A Helical Minibinder Against a DUF3224 Domain

How does a small helical protein hold on to the face of a beta sheet? This site mixes greasy side chains with hydroxyls and charges, so a binder must cover the first while finding partners for the rest. Our target is a DUF3224 domain-containing protein from the PVC group of bacteria.

Target sequence: MRLTIEAEVTLTGVFMEKDQIILNYEGEIGKYGHVFFNHKLTPSDSQETKGSFTGFARTVLNDGGSIQGTLSGVWKRSGPNFRIHSLDDAIGIEDQNYVEITVDIITKNGSLKLFNLYEHW

Starting binder, 85 residues: TLEEFLRELKALVNIVIDLLSEEDFPPSSANSEAEEELEQFAQRLIRLLQAFKKVAEEEGDEDLARFYAEQAQRLIDKLEERANQ

Folding the sequences together gives this model.
């Protein structure tokens, strides 16, 4: 049984708001198919180098189904390089995942590791 | 791997504790959206760690159960510290 998924993800948008940084992504993430997701990052320091986030994910499956997920976690950055630590719940199925993303907001390229929490018990 | 997962989970707990500890200024608002969001995430992480502890105990892995219990307790202690402010 595979304990992790590794995938490449792409930022489709970076929005700099007064009180938030919003990262929008897409990627092909293993059994979940093509996923669109976001992180609404809330800084907790005045230099905006770290904080928490919430987010949401949605995929469209080839059989016409859809999986939705709620995302939450913490983040840090060094310059344009963000490291995201996420706990994700898939709505309607009993998948919970720990997800780690490293993304460069200038190049808009990122990588994702996913650990299925039910397979690490 | 399990070892990689446990290392990442411990690192996550450390990050959350650091965020809960680092206030450059005295809190002027206990209901700030950022602090609420962080505390909600910490509570969710505690519940996850306690669930993992229970499963590890049911499987007889005492070292793993202790690891999860210790990480959960670190977060619980930190939240209790903040509540006493």

All structures and outcomes here are a model's predictions, untested by experiment. Each design edits the best binder so far, the parent sequence, and is compared with it.

We begin with p.Glu4Met and p.Phe41Asn, and computed binding goes down sharply. In the parent sequence, Glu4 in helix 1 pairs with target Lys113, while Phe41 in helix 2 covers target Ser72, Gly73, Val74 and Leu87. The model cannot place this variant reliably. Losing either the charge or the broad ring could explain that.

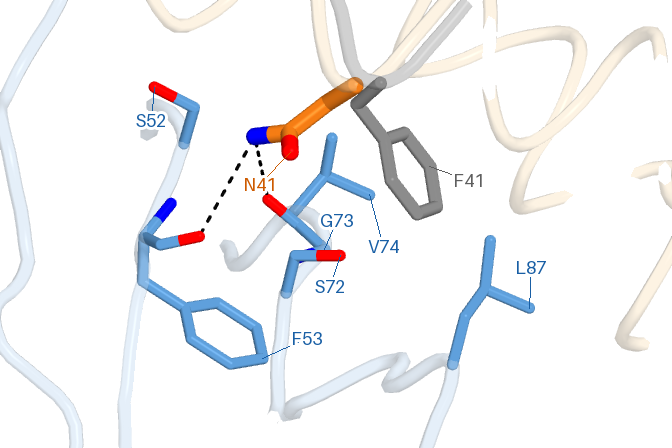
The p.Phe41Asn edit near target Ser72, Gly73, Val74 and Leu87, with the old side chain gray, the new orange and target residues blue. Here and below, any dashes link polar atoms that lie close in one sampled model; some don't hold up in repeat predictions, and the text doesn't count them.

Next come p.Leu19Pro and p.Arg44Glu, which make a far poorer predicted binder with no trustworthy pose. Binder Arg44 normally hydrogen-bonds to target Ser72 and the Leu87 backbone and forms a salt bridge with Asp89, which glutamate would repel. Proline, meanwhile, may distort helix 1 where it meets target Lys50, Gly51 and Val74.

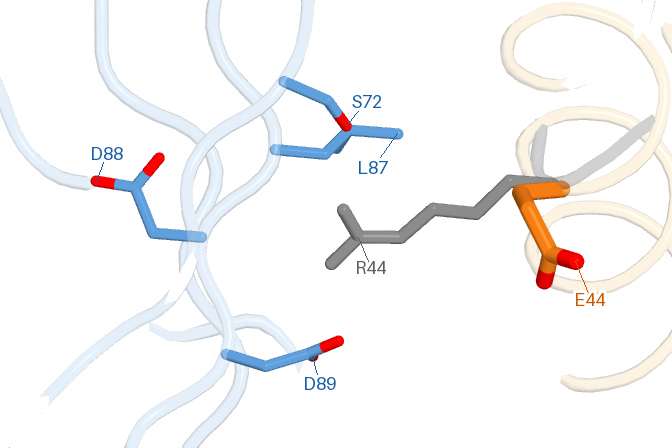
The p.Arg44Glu edit, overlaid on the parent pose, near target Ser72, Leu87 and Asp89.

With p.Leu38Arg and p.Val55Leu, the design ranks far lower. Both leave from helix 2 positions at the interface: Leu38 grazes target Ser52 and Val74, and Val55 rests against target Trp121. Docking becomes uncertain, perhaps because a long, charged arginine is hard to fit there.

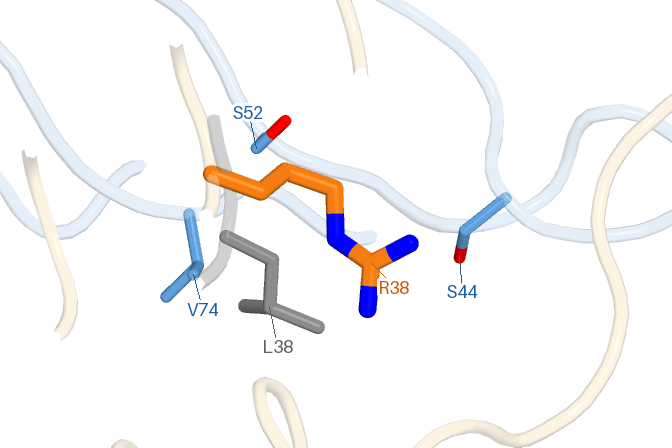
The p.Leu38Arg edit near target Ser44, Ser52 and Val74.

The pair p.Glu8Met and p.Ala30Pro leaves computed binding about level. Methionine removes a negative charge beside target Glu100, keeps contact with Tyr98 and reaches Phe115, while the proline just brushes target Asp19. But binder Glu4 loses its salt bridge, possibly cancelling any gain. The parent sequence stays.

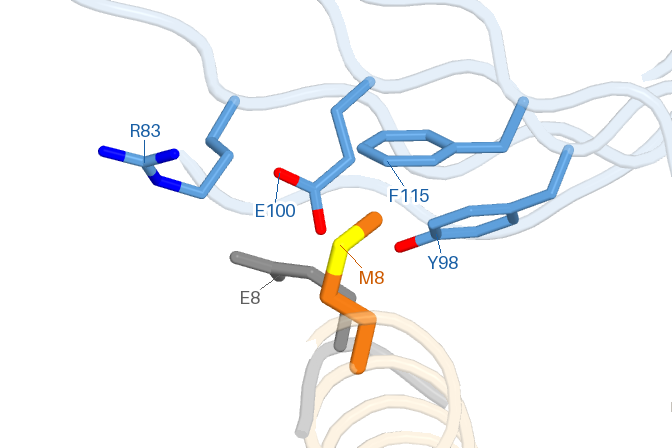
The p.Glu8Met edit near target Tyr98, Glu100 and Phe115.

Now take p.Phe5Gln and p.Arg44Tyr, which the calculation strongly disfavors. Binder Phe5 lies against target Phe115, Leu117 and His120, a largely nonpolar patch that presumably suits glutamine poorly. Tyrosine cannot replace arginine's salt bridge to target Asp89. No dependable complex emerges to separate these effects.

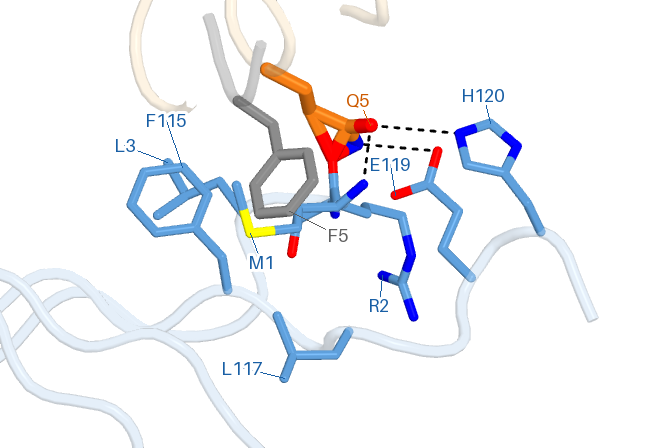
The p.Phe5Gln edit near target Phe115, Leu117 and His120.

Combining p.Leu2Ile, p.Glu22Leu, p.Ala34Val and p.Leu45Gly makes binding much less likely, by the model. Three of these positions make only glancing contacts, but binder Glu22, in the loop, has a salt bridge with target Lys50. Leucine forfeits that, and glycine may loosen helix 2. The pose is unresolved, so these remain guesses.

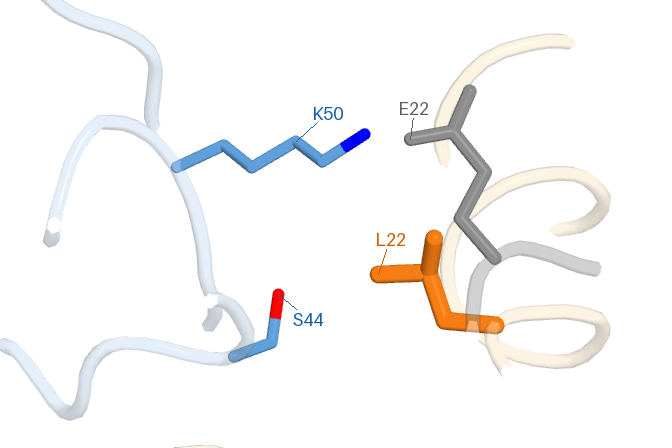
The p.Glu22Leu edit near target Ser44 and Lys50.

With p.Leu19Met and p.Ala34Glu, computed binding goes down. Methionine keeps leucine's contacts and adds target Lys76, and glutamate presses against target Thr42 and Ser44, where alanine made light contact. However, binder Glu37 loses its hydrogen bond to the backbone of target Phe53. The bulkier residue 34 may be nudging helix 2 aside.

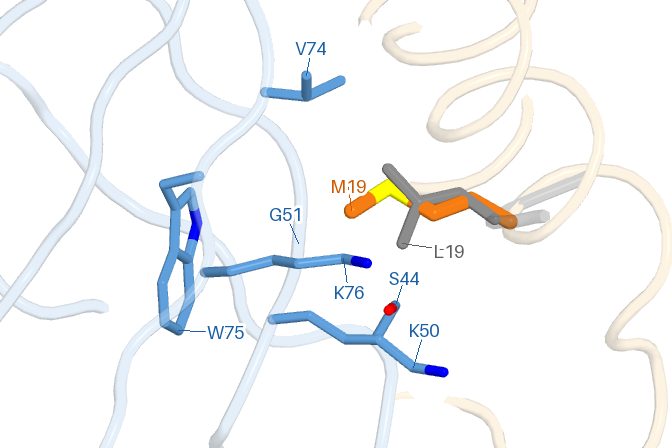
The p.Leu19Met edit near target Lys50, Gly51, Val74 and Lys76.

The design carrying p.Ala34Gly and p.Phe52Lys ranks about the same and is not kept. Glycine stays lightly against target Thr42 and Ser52. The binder's lysine trades phenylalanine's contacts with target Leu117 and Trp121 for a hydrogen bond to the Leu117 backbone, so a ring seems optional here.

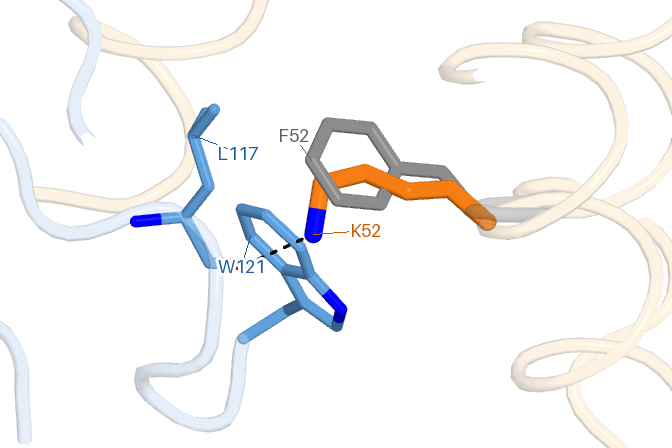
The p.Phe52Lys edit near target Leu117 and Trp121.

Consider p.Thr1Asp, p.Leu12Tyr, p.Glu22Leu and p.Phe52Tyr, together a much poorer predicted binder. Binder Leu12 sits against target His85 and Tyr98, where tyrosine may be too large, and the bridge to target Lys50 is again removed. Without a credible pose, the edits at positions 1 and 52 cannot be cleared either.

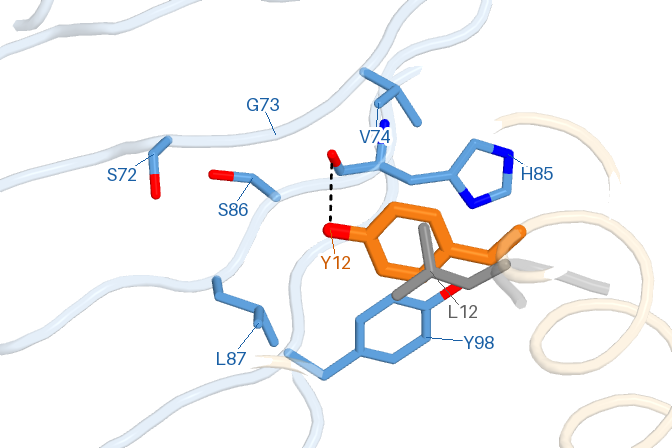
The p.Leu12Tyr edit near target His85, Leu87 and Tyr98.

With p.Thr1Ser and p.Ala11Gly, computed binding goes up. Neither new residue holds a steady contact, and the old threonine only skimmed target Leu3 and His120. Elsewhere, binder Glu8 gains target Phe115 and binder Phe25 gains target Ser44, though the contacts offer no clear cause. This becomes the parent sequence.

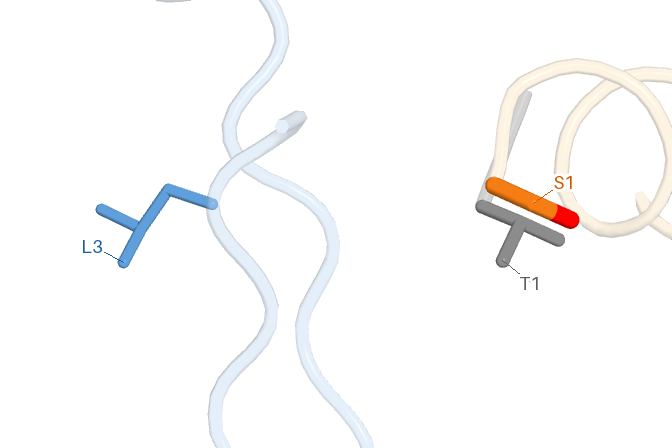
The p.Thr1Ser edit near target Leu3.

Adding p.Leu19Ile and p.Ser32Ala gives a better predicted binder, and both are carried forward. Isoleucine meets the same target Lys50, Gly51 and Val74, while residue 32 stays off the interface, where alanine may steady helix 2. Binder Asp18 gains a salt bridge with target Lys50, and binder Asp24 a backbone hydrogen bond with target Ser46. Although Phe25 lets go of target Ser44, the loop may be seated better.

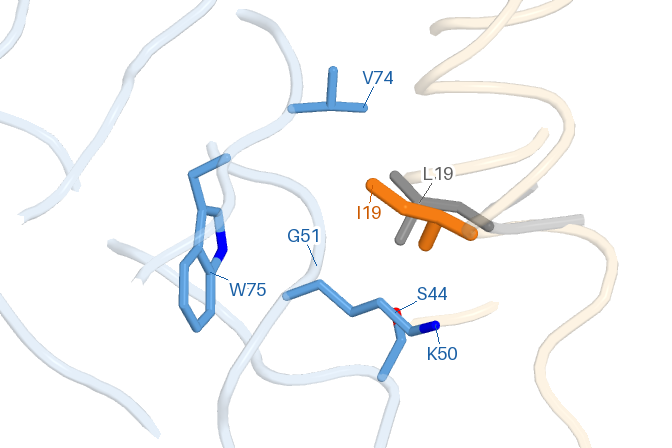
The p.Leu19Ile edit near target Lys50, Gly51 and Val74.

The calculation is indifferent to p.Phe5Leu with p.Pro26Arg. Leucine keeps phenylalanine's three partners on the target. In the loop, proline lay along target Pro43, Ser44 and Asp45, whereas arginine forms salt bridges with target Asp19 and Glu48 and bonds to the Lys18 backbone. Exposed charge pairs often gain little in water, which may apply here. We keep the parent sequence.

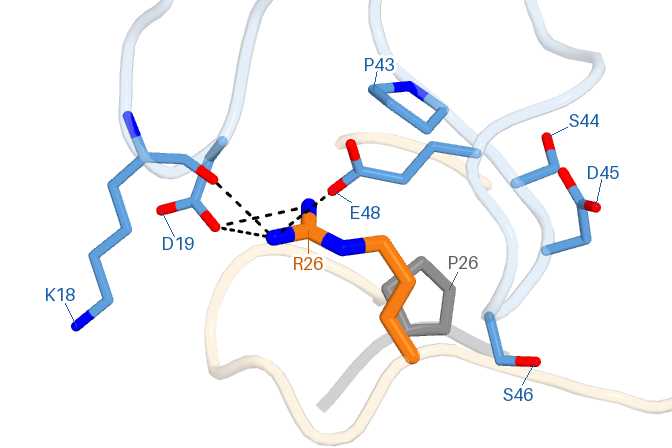
The p.Pro26Arg edit near target Lys18, Asp19, Asp45 and Glu48.

Then p.Ile15Leu with p.Phe25Thr ranks lower. Leucine keeps target Val74 and Lys76 but exchanges His85 for Trp75, and threonine hydrogen-bonds to the backbone of target Ser44, which phenylalanine only grazed. Binder Asp18 loses a salt bridge with target Lys76. Removing the ring might also unsettle the binder's loop.

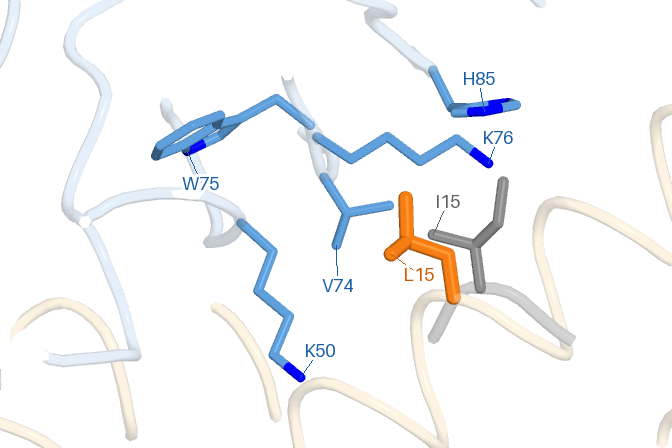
The p.Ile15Leu edit near target Val74, Trp75, Lys76 and His85.

The set p.Glu8Ser, p.Leu12Ala, p.Ile15Leu and p.Leu38Thr is more likely to bind, by the model, and becomes the parent sequence. Serine hydrogen-bonds to target Tyr98 and Glu100, where glutamate faced a like charge. Alanine retains target His85, Leu15 again reaches target Trp75, and residue 38 shifts from target Ser52 to Val74. Binder Asp18 gives up its salt bridges, but the smaller side chains may let the helices settle closer. No single edit can claim the gain.

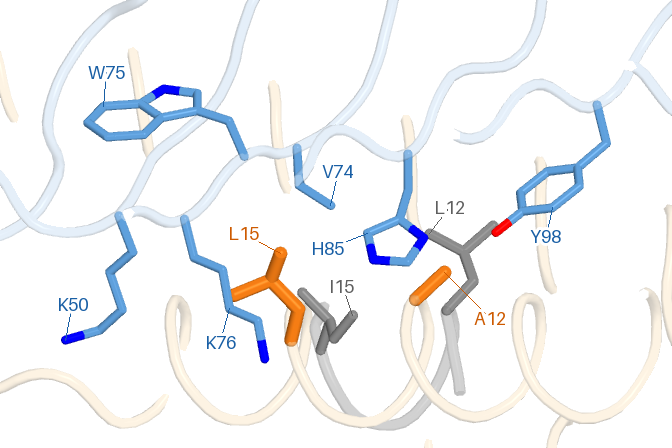
The p.Ile15Leu and p.Leu12Ala edits near target Val74, Trp75, His85 and Tyr98.

Pairing p.Pro26Arg with p.Leu48Val leaves the ranking essentially unchanged, and neither is kept. Where proline now only brushes target Ser46, arginine again reaches target Asp19 and Glu48. Valine preserves leucine's contact with target Leu117. Once more, added salt bridges come with no net predicted benefit.

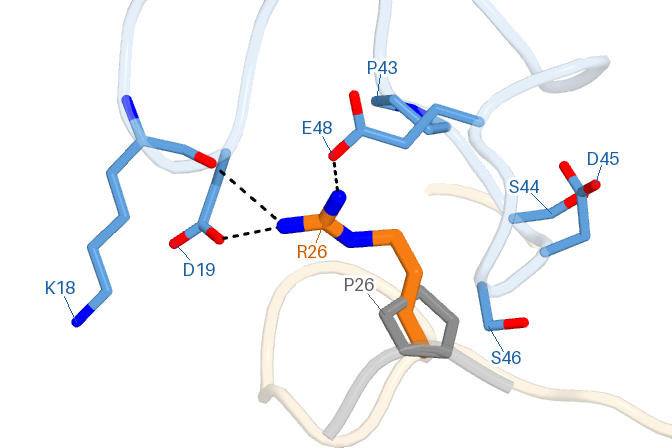
The p.Pro26Arg edit near target Asp19, Pro43, Ser44 and Glu48.

With p.Glu22Lys and p.Phe52Leu, computed binding falls steeply, and the model finds no convincing placement. Binder Glu22 sits near target Asp45 but pairs with Lys50, which lysine would repel. Binder Phe52 touches target Arg2, Leu117 and Trp121. Since an earlier design tolerated losing that ring, the charge reversal is the likelier cause.

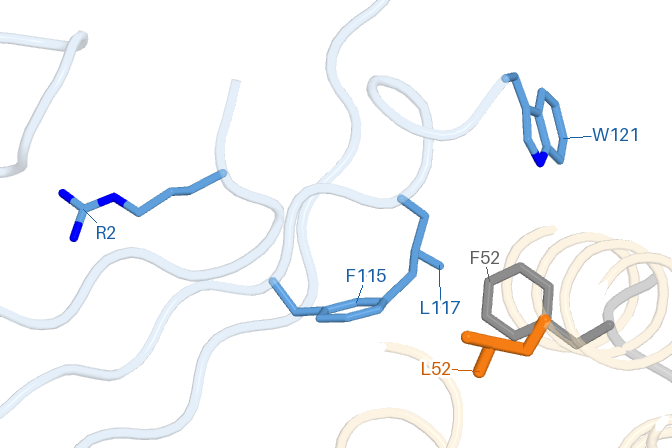
The p.Phe52Leu edit near target Arg2, Leu117 and Trp121.

The best design overall carries p.Thr1Ser, p.Glu8Ser, p.Ala11Gly, p.Leu12Ala, p.Ile15Leu, p.Leu19Ile, p.Ser32Ala and p.Leu38Thr. It ranks far higher than the start, with a confidently predicted interface.

Its sequence: SLEEFLRSLKGAVNLVIDILSEEDFPPSSANAEAEEETEQFAQRLIRLLQAFKKVAEEEGDEDLARFYAEQAQRLIDKLEERANQ

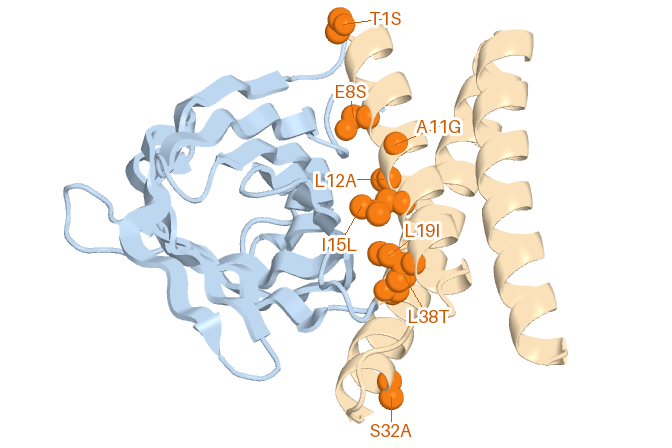
The final complex, with the target pale blue, the binder pale orange and side chains that differ from the start as orange spheres.

So what does this target want? The predictions favor a nonpolar center, with binder Phe41 over target Gly73, Val74 and Leu87, and aliphatic residues at binder positions 15, 16 and 19 around that same valine. Nonpolar side chains at binder positions 5 and 48 cover target Leu117. Around them, the model favors matched polar partners, binder first: Arg44 with Asp89, Glu22 with Lys50, Glu4 with Lys113, Glu37 with Ser52, and Ser8 with Tyr98 and Glu100.

Small residues appear to suit binder positions 12, 34 and 38. The calculation disfavors designs with added bulk there, proline at 19, or replacements for Glu22, Phe41 or Arg44, although each such edit came with others, so these lessons remain inferences.